The target was the catalytic chain of ferredoxin-thioredoxin reductase: MRKTPKNLESLHKFAEAYAKLSRTYFCIDQSITALVIEGLARHKDDYGAPLCPCRHYENKKTEVLAAYWNCPCVPMRERKECHCMLFLQPSNEFSGESQLISKDDLQKHLS

The starting nanobody, numbered sequentially like the target, was: QLQLQESGPGLVKPSETLSLTCTVSGGSISDKHYYWGWIRQPPGKGLEWIGHINALGATGYEPSLENRVTISVDTSKNQFSLKLSSVTAADTAVYYCARESFTTDELHRGQGTLVTVSS

This is the structural model for those sequences.
């Protein structure tokens, strides 16, 4: 069992705040929401920025410096496209109805 | 042991659709901890992300390819697939299917299969 990421709380708060700011919603299956928030937190712990956990990179340190895929990534900021299914427009078939995920639900899905 | 195996035609004519299947053994494509993707390496170039599909069937695609790419899953066969329409010589590459984790740096990929786009 792996240790909880140092940045889990900060990324949790960021995700809820950004969903509200961007008028987007978490996934209908919040286990996906929890895994993505954990992935962002681990990338921040390991690389210093919340690099998107949902795409392949040849070199994560280079991508962190480029910043394009640091959450909220350029596609999300410009077009509300989140490839992790973390921030979903209401029209998306996988969109839930909530901009909140409880700490207990987040902890329950830690990998 | 997790294994991923690409299959499909190695030669595709320009303007047609490239179609590949990845067969997964030693793991389940319904495992929510992972996403299942396609990456490619054109000759003499680096790896390019094409897109992925998660356990719910939700997809994400590289923006420059988005209008030509479809990734789908067949859970009964434990397979996922790639279709890339309207191919040109620029789509010639070694194609890999892969499993990646939301929360680790693990990458498991197949051997790769060369697809050549040629008349």
């Amino acid at each position: 069992m792996r240790k909880t990421p140092k940045n889990l709380e900060s990324l949790h708060k960021f995700a809820e705040a950004y969903a509200k700011l961007s008028r987007t919603y978490f996934c209908i299956d919040q286990s996906i929401t929890a895994l993505v928030i954990e992935g962002l937190a681990r990338h921040k712990d390991d690389y210093g920025a919340p690099l998107c956990p949902c795409r392949h990179y040849e070199n994560k340190k280079t991508e962190v410096l480029a910043a394009y895929w640091n959450c909220p990534c350029v596609p999300m900021r410009e077009r509300k496209e989140c490839h992790c299914m973390l921030f979903l427009q209401p029209s998306n078939e996988f969109s839930g109805e909530s901009q909140l995920i409880s700490k207990d639900d987040l902890q329950k899905h830690l990998s | 042991q997790l294994q991923l195996q690409e299959s499909g035609p190695g030669l595709v004519k320009p303007s047609e659709t490239l179609s590949l299947t990845c067969t997964v053994s030693g793991g389940s494509i319904s495992d929510k901890h992972y996403y299942w993707g396609w990456i490619r390496q054109p000759p003499g170039k680096g790896l390019e992300w094409i897109g992925h599909i998660n356990a719910l069937g939700a997809t994400g695609y590289e923006p420059s390819l988005e209008n030509r790419v479809t990734i789908s899953v067949d859970t009964s066969k434990n397979q996922f697939s790639l279709k890339l329409s309207s191919v040109t010589a620029a789509d010639t590459a070694v194609y890999y299917c892969a499993r990646e984790s939301f929360t680790t740096d693990e990458l498991h990929r197949g051997q790769g299969t060369l697809v050549t786009v040629s008349s």

All structures, and all verdicts on whether an edit strengthened, weakened or maintained binding, were computed rather than measured.

The first step was H33→I in CDR1, where the histidine rested against the target's L35. From what the model said, this edit likely diminished binding a great deal, and it was dropped. The variant could not be placed reliably on the target, so there were no contacts to explain the loss. A neighbouring leucine was apparently not enough to make this a good site for a branched hydrocarbon.

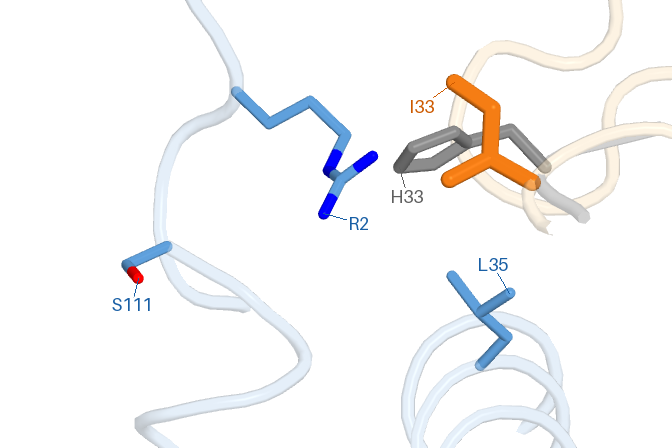
H33→I is shown near R2, L35 and S111, with the old side chain gray, the new one orange and these target residues blue. The close-ups each come from a single predicted structure, whose polar contacts are dashed; the discussion ignores those that don't recur across predictions.

Next came L56→Y in CDR2 with T104→Y in CDR3. The leucine lay against the target's D29, I32 and F94, while the threonine grazed its R2. With the binder so modified, its predicted affinity fell steeply, and neither edit was kept. No dependable complex emerged. Either ring may have been too bulky for its site, but their effects could not be separated.

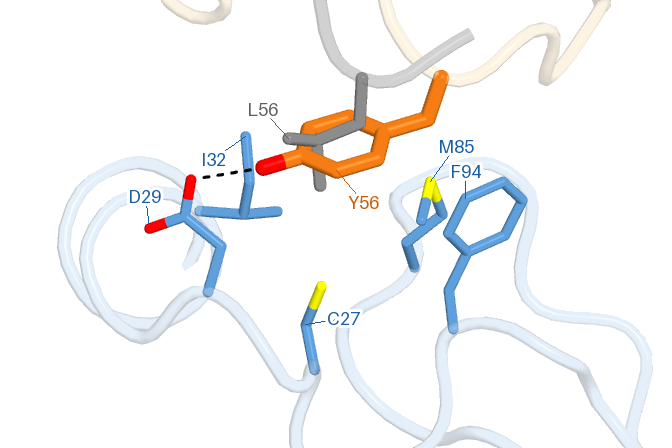
L56→Y is shown among target residues C27, D29, I32, M85 and F94.

A58→G removed a CDR2 methyl group that touched the target's M85 and F94. Per the model, it probably enhanced recognition of the target, and the variant became the best design so far. The glycine only skimmed those residues, so added packing did not explain the gain. Its backbone freedom may have let the loop settle more comfortably.

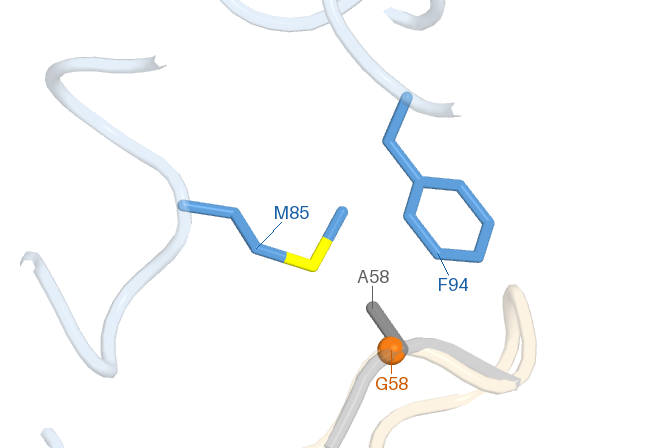
A58→G is shown beside the target's M85 and F94.

F102→K replaced a CDR3 ring that sat on the target's L35, V36 and C54. The computed outcome was a severely destabilized complex, and the phenylalanine stayed. The model found no trustworthy placement for this variant. L35 and V36 form a hydrophobic patch on a target helix, and covering it with lysine would presumably strip water from a charge without offering it a partner.

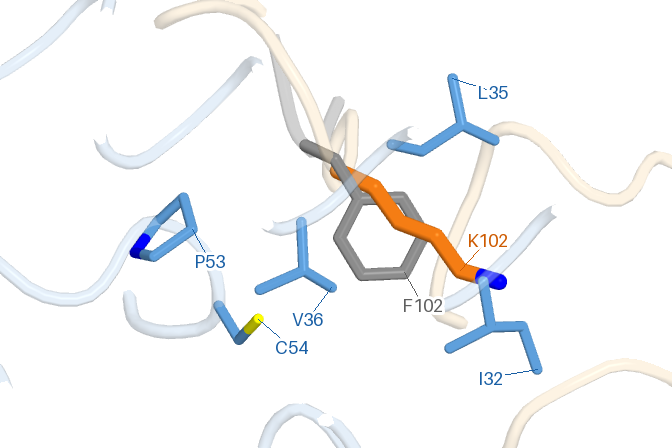
F102→K is shown with target residues I32, L35, V36, P53 and C54.

G58→F put a ring where the binder's glycine lightly met the target's M85 and F94. Going by the model, binding was likely much diminished, so glycine was retained. The ring reached the target's H83, M85, L88 and F94, but the binder's Y35 lost its hold on target P53 and C54 and formed a hydrogen bond to the backbone of target C84. Making room for the ring seemed to have disturbed the interface nearby.

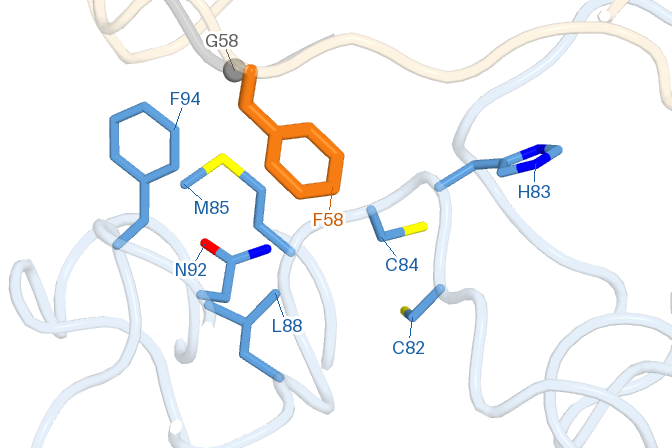
G58→F is shown with target residues including H83, M85, L88 and F94.

The following step, T103→N, changed a CDR3 threonine that leaned on the target's L35 and E38. Through this edit the binder's expected affinity fell, and it was set aside. Asparagine kept that packing and added hydrogen bonds to target E38 and, through its own backbone, to target R42. The binder's D105, however, came close to the target's D46, and that repulsion may have outweighed the new bonds.

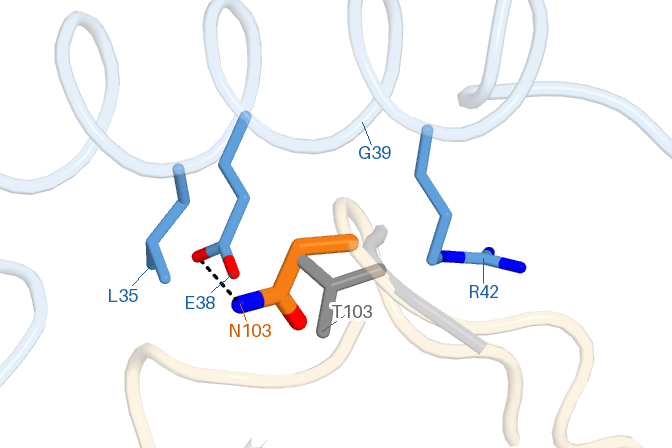
T103→N is shown alongside the target's L35, E38, G39 and R42.

E100→I replaced a CDR3 glutamate that lay against the target's H56 and hydrogen-bonded to it. The model indicated that recognition probably improved, and the edit joined G58 in the best design so far. The isoleucine had no persistent contact with the target, and a few contacts elsewhere lapsed. In exchange, the binder's L56 reached target M85, while its T103 backbone and D105 gained hydrogen bonds to target R42 and H43, respectively. The benefit was plausibly indirect, from a reseated CDR3 or from no longer having to bury a charge.

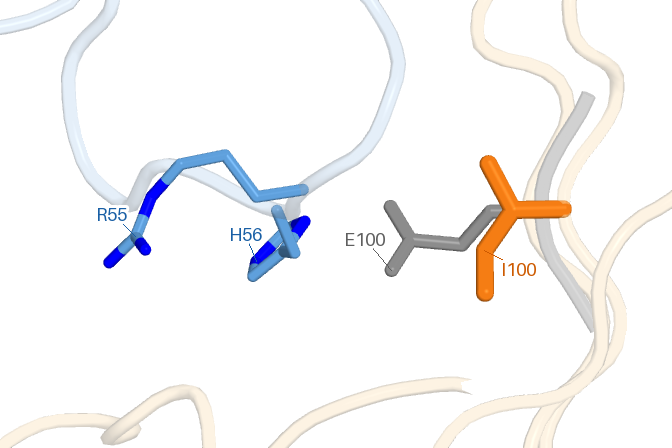
E100→I is shown near target residues R55 and H56.

H33→R and F102→Y were then made together. The histidine touched the target's L35, and the phenylalanine covered its I32, L35, V36 and C54. The predicted result was a more stable complex, and both edits were carried forward. Tyrosine covered the same patch, whereas arginine only brushed L35. The aromatic packing was thus preserved, but the contacts did not reveal why the pair helped or which edit mattered.

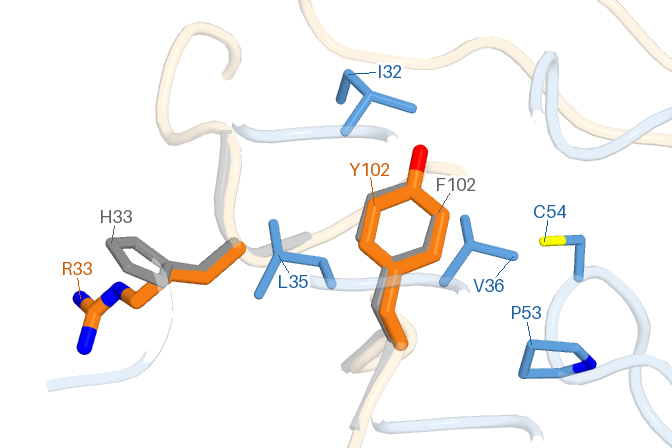
F102→Y and H33→R are shown with the target's I32, L35, V36, P53 and C54.

K32→E reversed the charge of a CDR1 lysine that formed a salt bridge with the target's D29. By the model's account, it likely weakened binding drastically, and the lysine was kept. No credible bound arrangement was found. The simplest reading is that an attraction had become a repulsion between carboxylates.

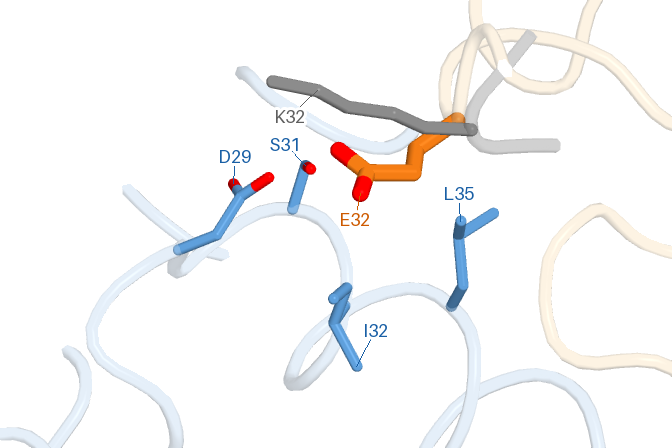
K32→E is shown near target residues D29, S31, I32 and L35.

Another step paired L56→I with S101→D. The binder's leucine spanned the target's D29, I32, M85 and F94, and its serine just reached target P53. With these edits, modelled affinity held about steady, and the best design so far was unchanged. Isoleucine retained M85 and F94 but let go of D29 and I32, while aspartate made glancing contact with target R2. Position 56 seemed to tolerate another aliphatic residue of the same size, unless the edits offset each other.

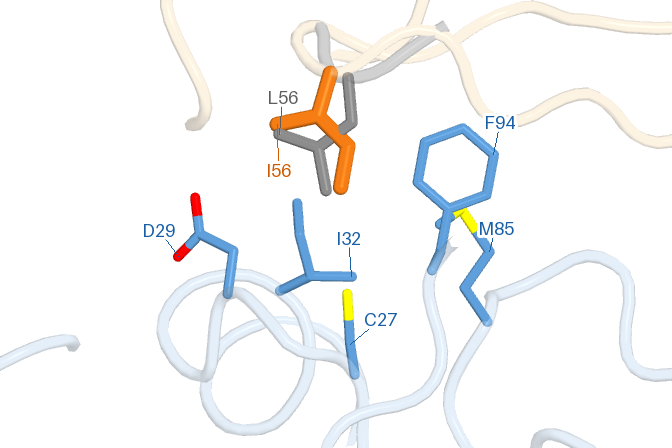
L56→I is shown among the target's C27, D29, I32, M85 and F94.

Y102→I exchanged the binder's ring over target I32, L35, V36 and C54 for a smaller, branched side chain. According to the model, this probably impaired recognition, and it was not adopted. Isoleucine still met L35 and V36 and picked up target P53, but lost I32 and C54. Hydrophobicity alone appeared insufficient, perhaps because it takes a broad ring to span the patch.

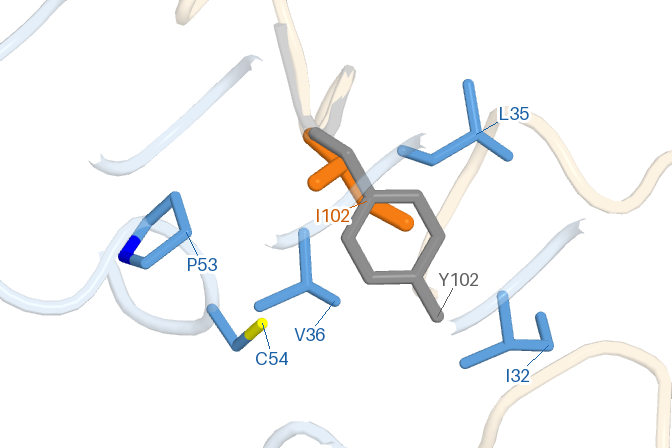
Y102→I is shown with target residues I32, L35, V36, P53 and C54.

N54→Y enlarged a CDR2 residue that had only marginal contact with the target's I32 and M85. The outcome was a complex predicted to be less stable, so asparagine remained. The tyrosine hydrogen-bonded to the target backbone at H83 and C84 and pressed against C84 and M85. Meanwhile the binder's L56 lost target D29, and both L56 and Y102 lost target I32. The local gains may have come at the expense of packing along that helix.

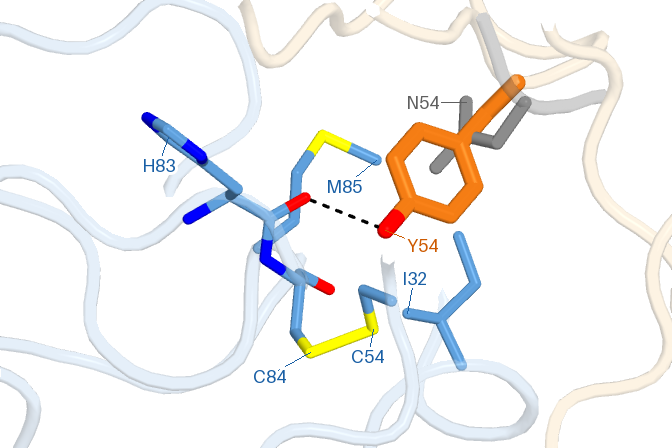
N54→Y is shown beside the target's I32, C54, H83, C84 and M85.

Y102→R brought a positive charge to the binder position covering target I32, L35, V36 and C54. From the model's assessment, it likely reduced binding sharply, and it was discarded. Arginine lay along I32 and L35 but no longer touched V36 or C54. As with lysine, a flexible, charged side chain seemed a poor match for this nonpolar surface.

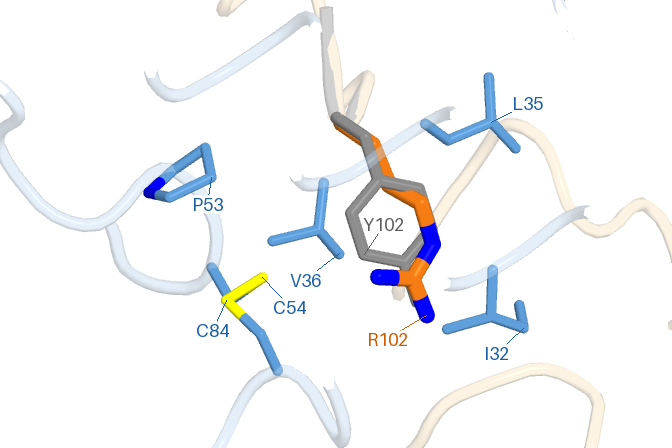
Y102→R is shown with the target's I32, L35, V36, P53, C54 and C84.

G60→D in CDR2 was combined with Y102→F. The glycine grazed the target's H83, and the tyrosine occupied its usual hydrophobic patch. Altered this way, the binder suffered a large fall in computed affinity, and both edits were left behind. Aspartate formed a salt bridge with target R55 and a hydrogen bond with H83, while phenylalanine held only target L35 and C54. The binder's Y35, I39 and H52 lost contacts with target P53, H56 and H83, respectively. Since phenylalanine had served in earlier designs, crowding by aspartate was a reasonable suspicion, though neither edit was tried alone.

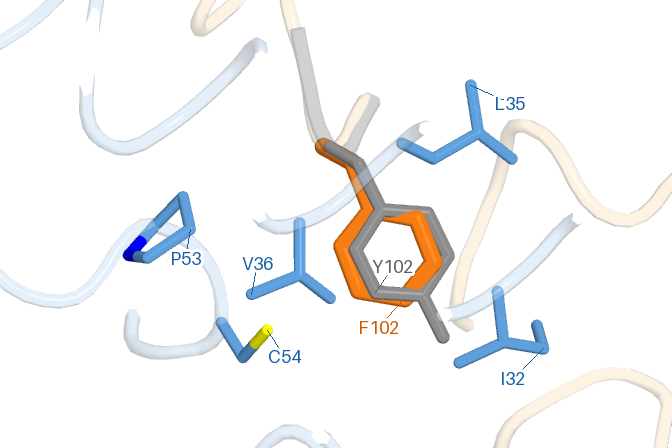
Y102→F is shown among target residues I32, L35, V36, P53 and C54.

G58→F was then made in the binder that now carried R33, I100 and Y102, its glycine still skimming the target's M85 and F94. Per the model, it probably left recognition about intact, and the best design so far kept its glycine. The ring lay against target H83, M85 and F94, and the binder's D105 gained a hydrogen bond to target Y47, while its L56 and Y102 slipped off target I32. This time the binder's Y35 kept its contacts, which may be why an edit so costly before was tolerated here.

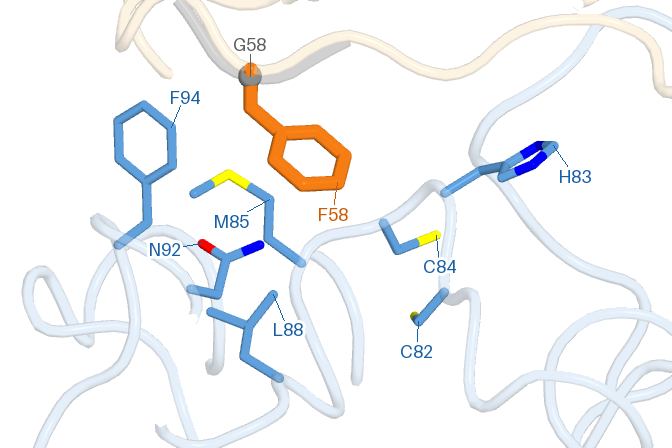
G58→F is shown near target residues including H83, C84, M85 and F94.

G57→W and Y102→G were tried together, adding bulk at a CDR2 glycine that brushed the target's F94 and removing the ring from target I32, L35, V36 and C54. The modelled outcome was a greatly destabilized complex, and the pair was rejected. No placement was reliable enough to interpret. Losing the ring would fit the other results at position 102, but a clash from tryptophan could also have contributed.

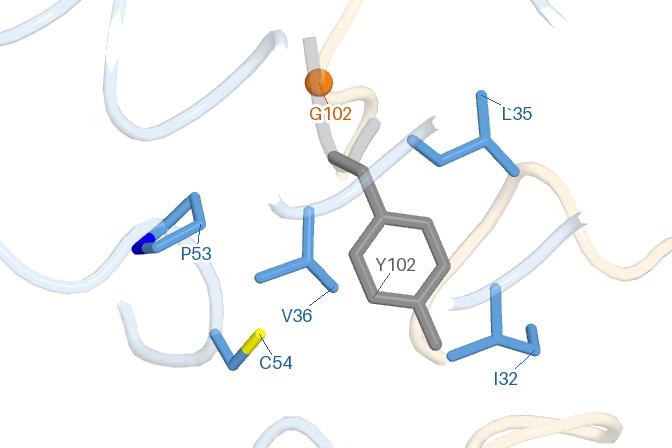
Y102→G is shown with target I32, L35, V36, P53 and C54, the variant being laid onto the earlier design's pose.

G60→S added a small hydroxyl-bearing side chain where the binder just reached the target's H83. From what the model said, it likely had little effect on binding, and it was not taken up. Serine nestled against H83 and hydrogen-bonded to its backbone, while the binder's H52 lost its packing on that same residue. This looked like a roughly even exchange.

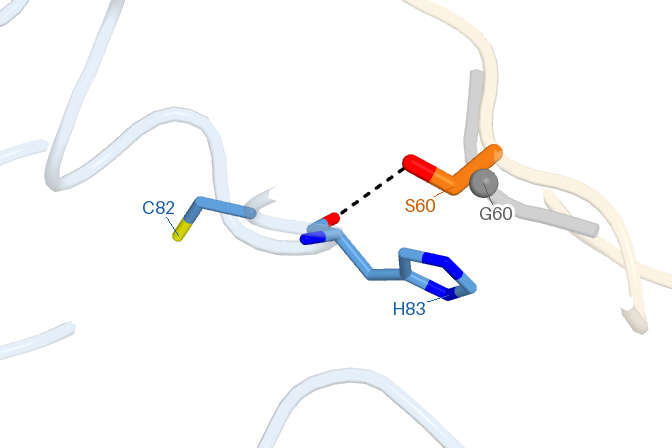
G60→S is shown beside the target's C82 and H83.

T103→K replaced a binder threonine that hydrogen-bonded to target R2, rested on target L35 and E38, and engaged target R42 through its backbone. With this edit, predicted affinity stayed about level, and threonine was retained. Lysine kept the R42 bond and made a salt bridge with E38, and the binder's L47 picked up target E58. The threonine's other contacts disappeared, however, and the binder's Y102 lost target I32 and V36 while gaining a backbone bond to R42. The gains and losses presumably cancelled.

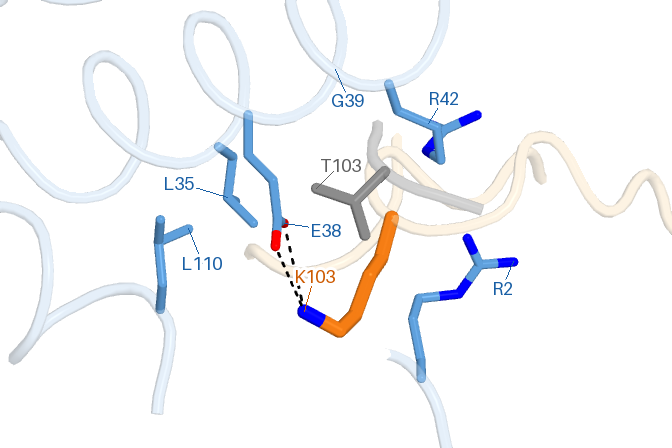
T103→K is shown with target residues including R2, L35, E38 and R42.

The best design overall carried H33→R, A58→G, E100→I and F102→Y, and was predicted to bind far better than the start, with a confidently modelled interface: QLQLQESGPGLVKPSETLSLTCTVSGGSISDKRYYWGWIRQPPGKGLEWIGHINALGGTGYEPSLENRVTISVDTSKNQFSLKLSSVTAADTAVYYCARISYTTDELHRGQGTLVTVSS

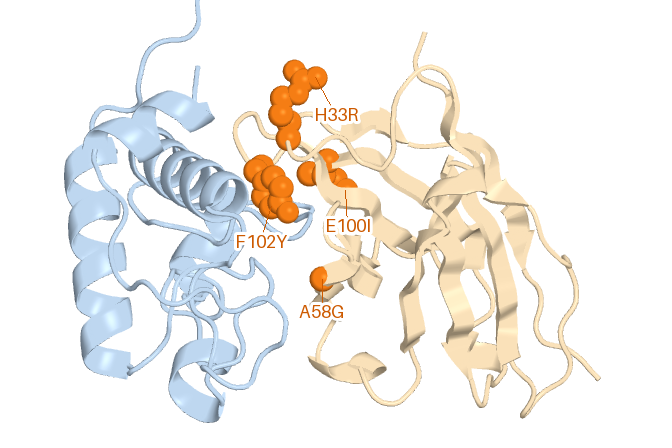
The whole final complex is shown with the target pale blue, the binder pale orange and the side chains that differ from the start as orange spheres.

Against this target, the predictions favored an aromatic ring at binder position 102, spread over target I32, L35, V36 and C54, and a medium-sized aliphatic residue at 56 against target M85 and F94. They also favored a positive charge at binder position 32, opposite target D29. Around these, the binder's Y35 and H52 hydrogen-bonded to the backbone of target loops, its framework I39 and W49 lay against target H56, and its E62 and D105 paired with target R55 and K60, although none of those positions was varied. Elsewhere in the binder, glycine was preferred to alanine at 58 and isoleucine to glutamate at 100, and either threonine or lysine suited 103.

The predictions argued against a charged or non-aromatic residue at binder position 102, an acid at 32, isoleucine at 33, asparagine at 103 and, less certainly, aspartate at 60. Large rings added to CDR2 never improved predicted binding and usually hurt it. Side chains that made new contacts often cost others nearby, so the favored designs were those that kept the hydrophobic patch covered and the surrounding contacts largely in place.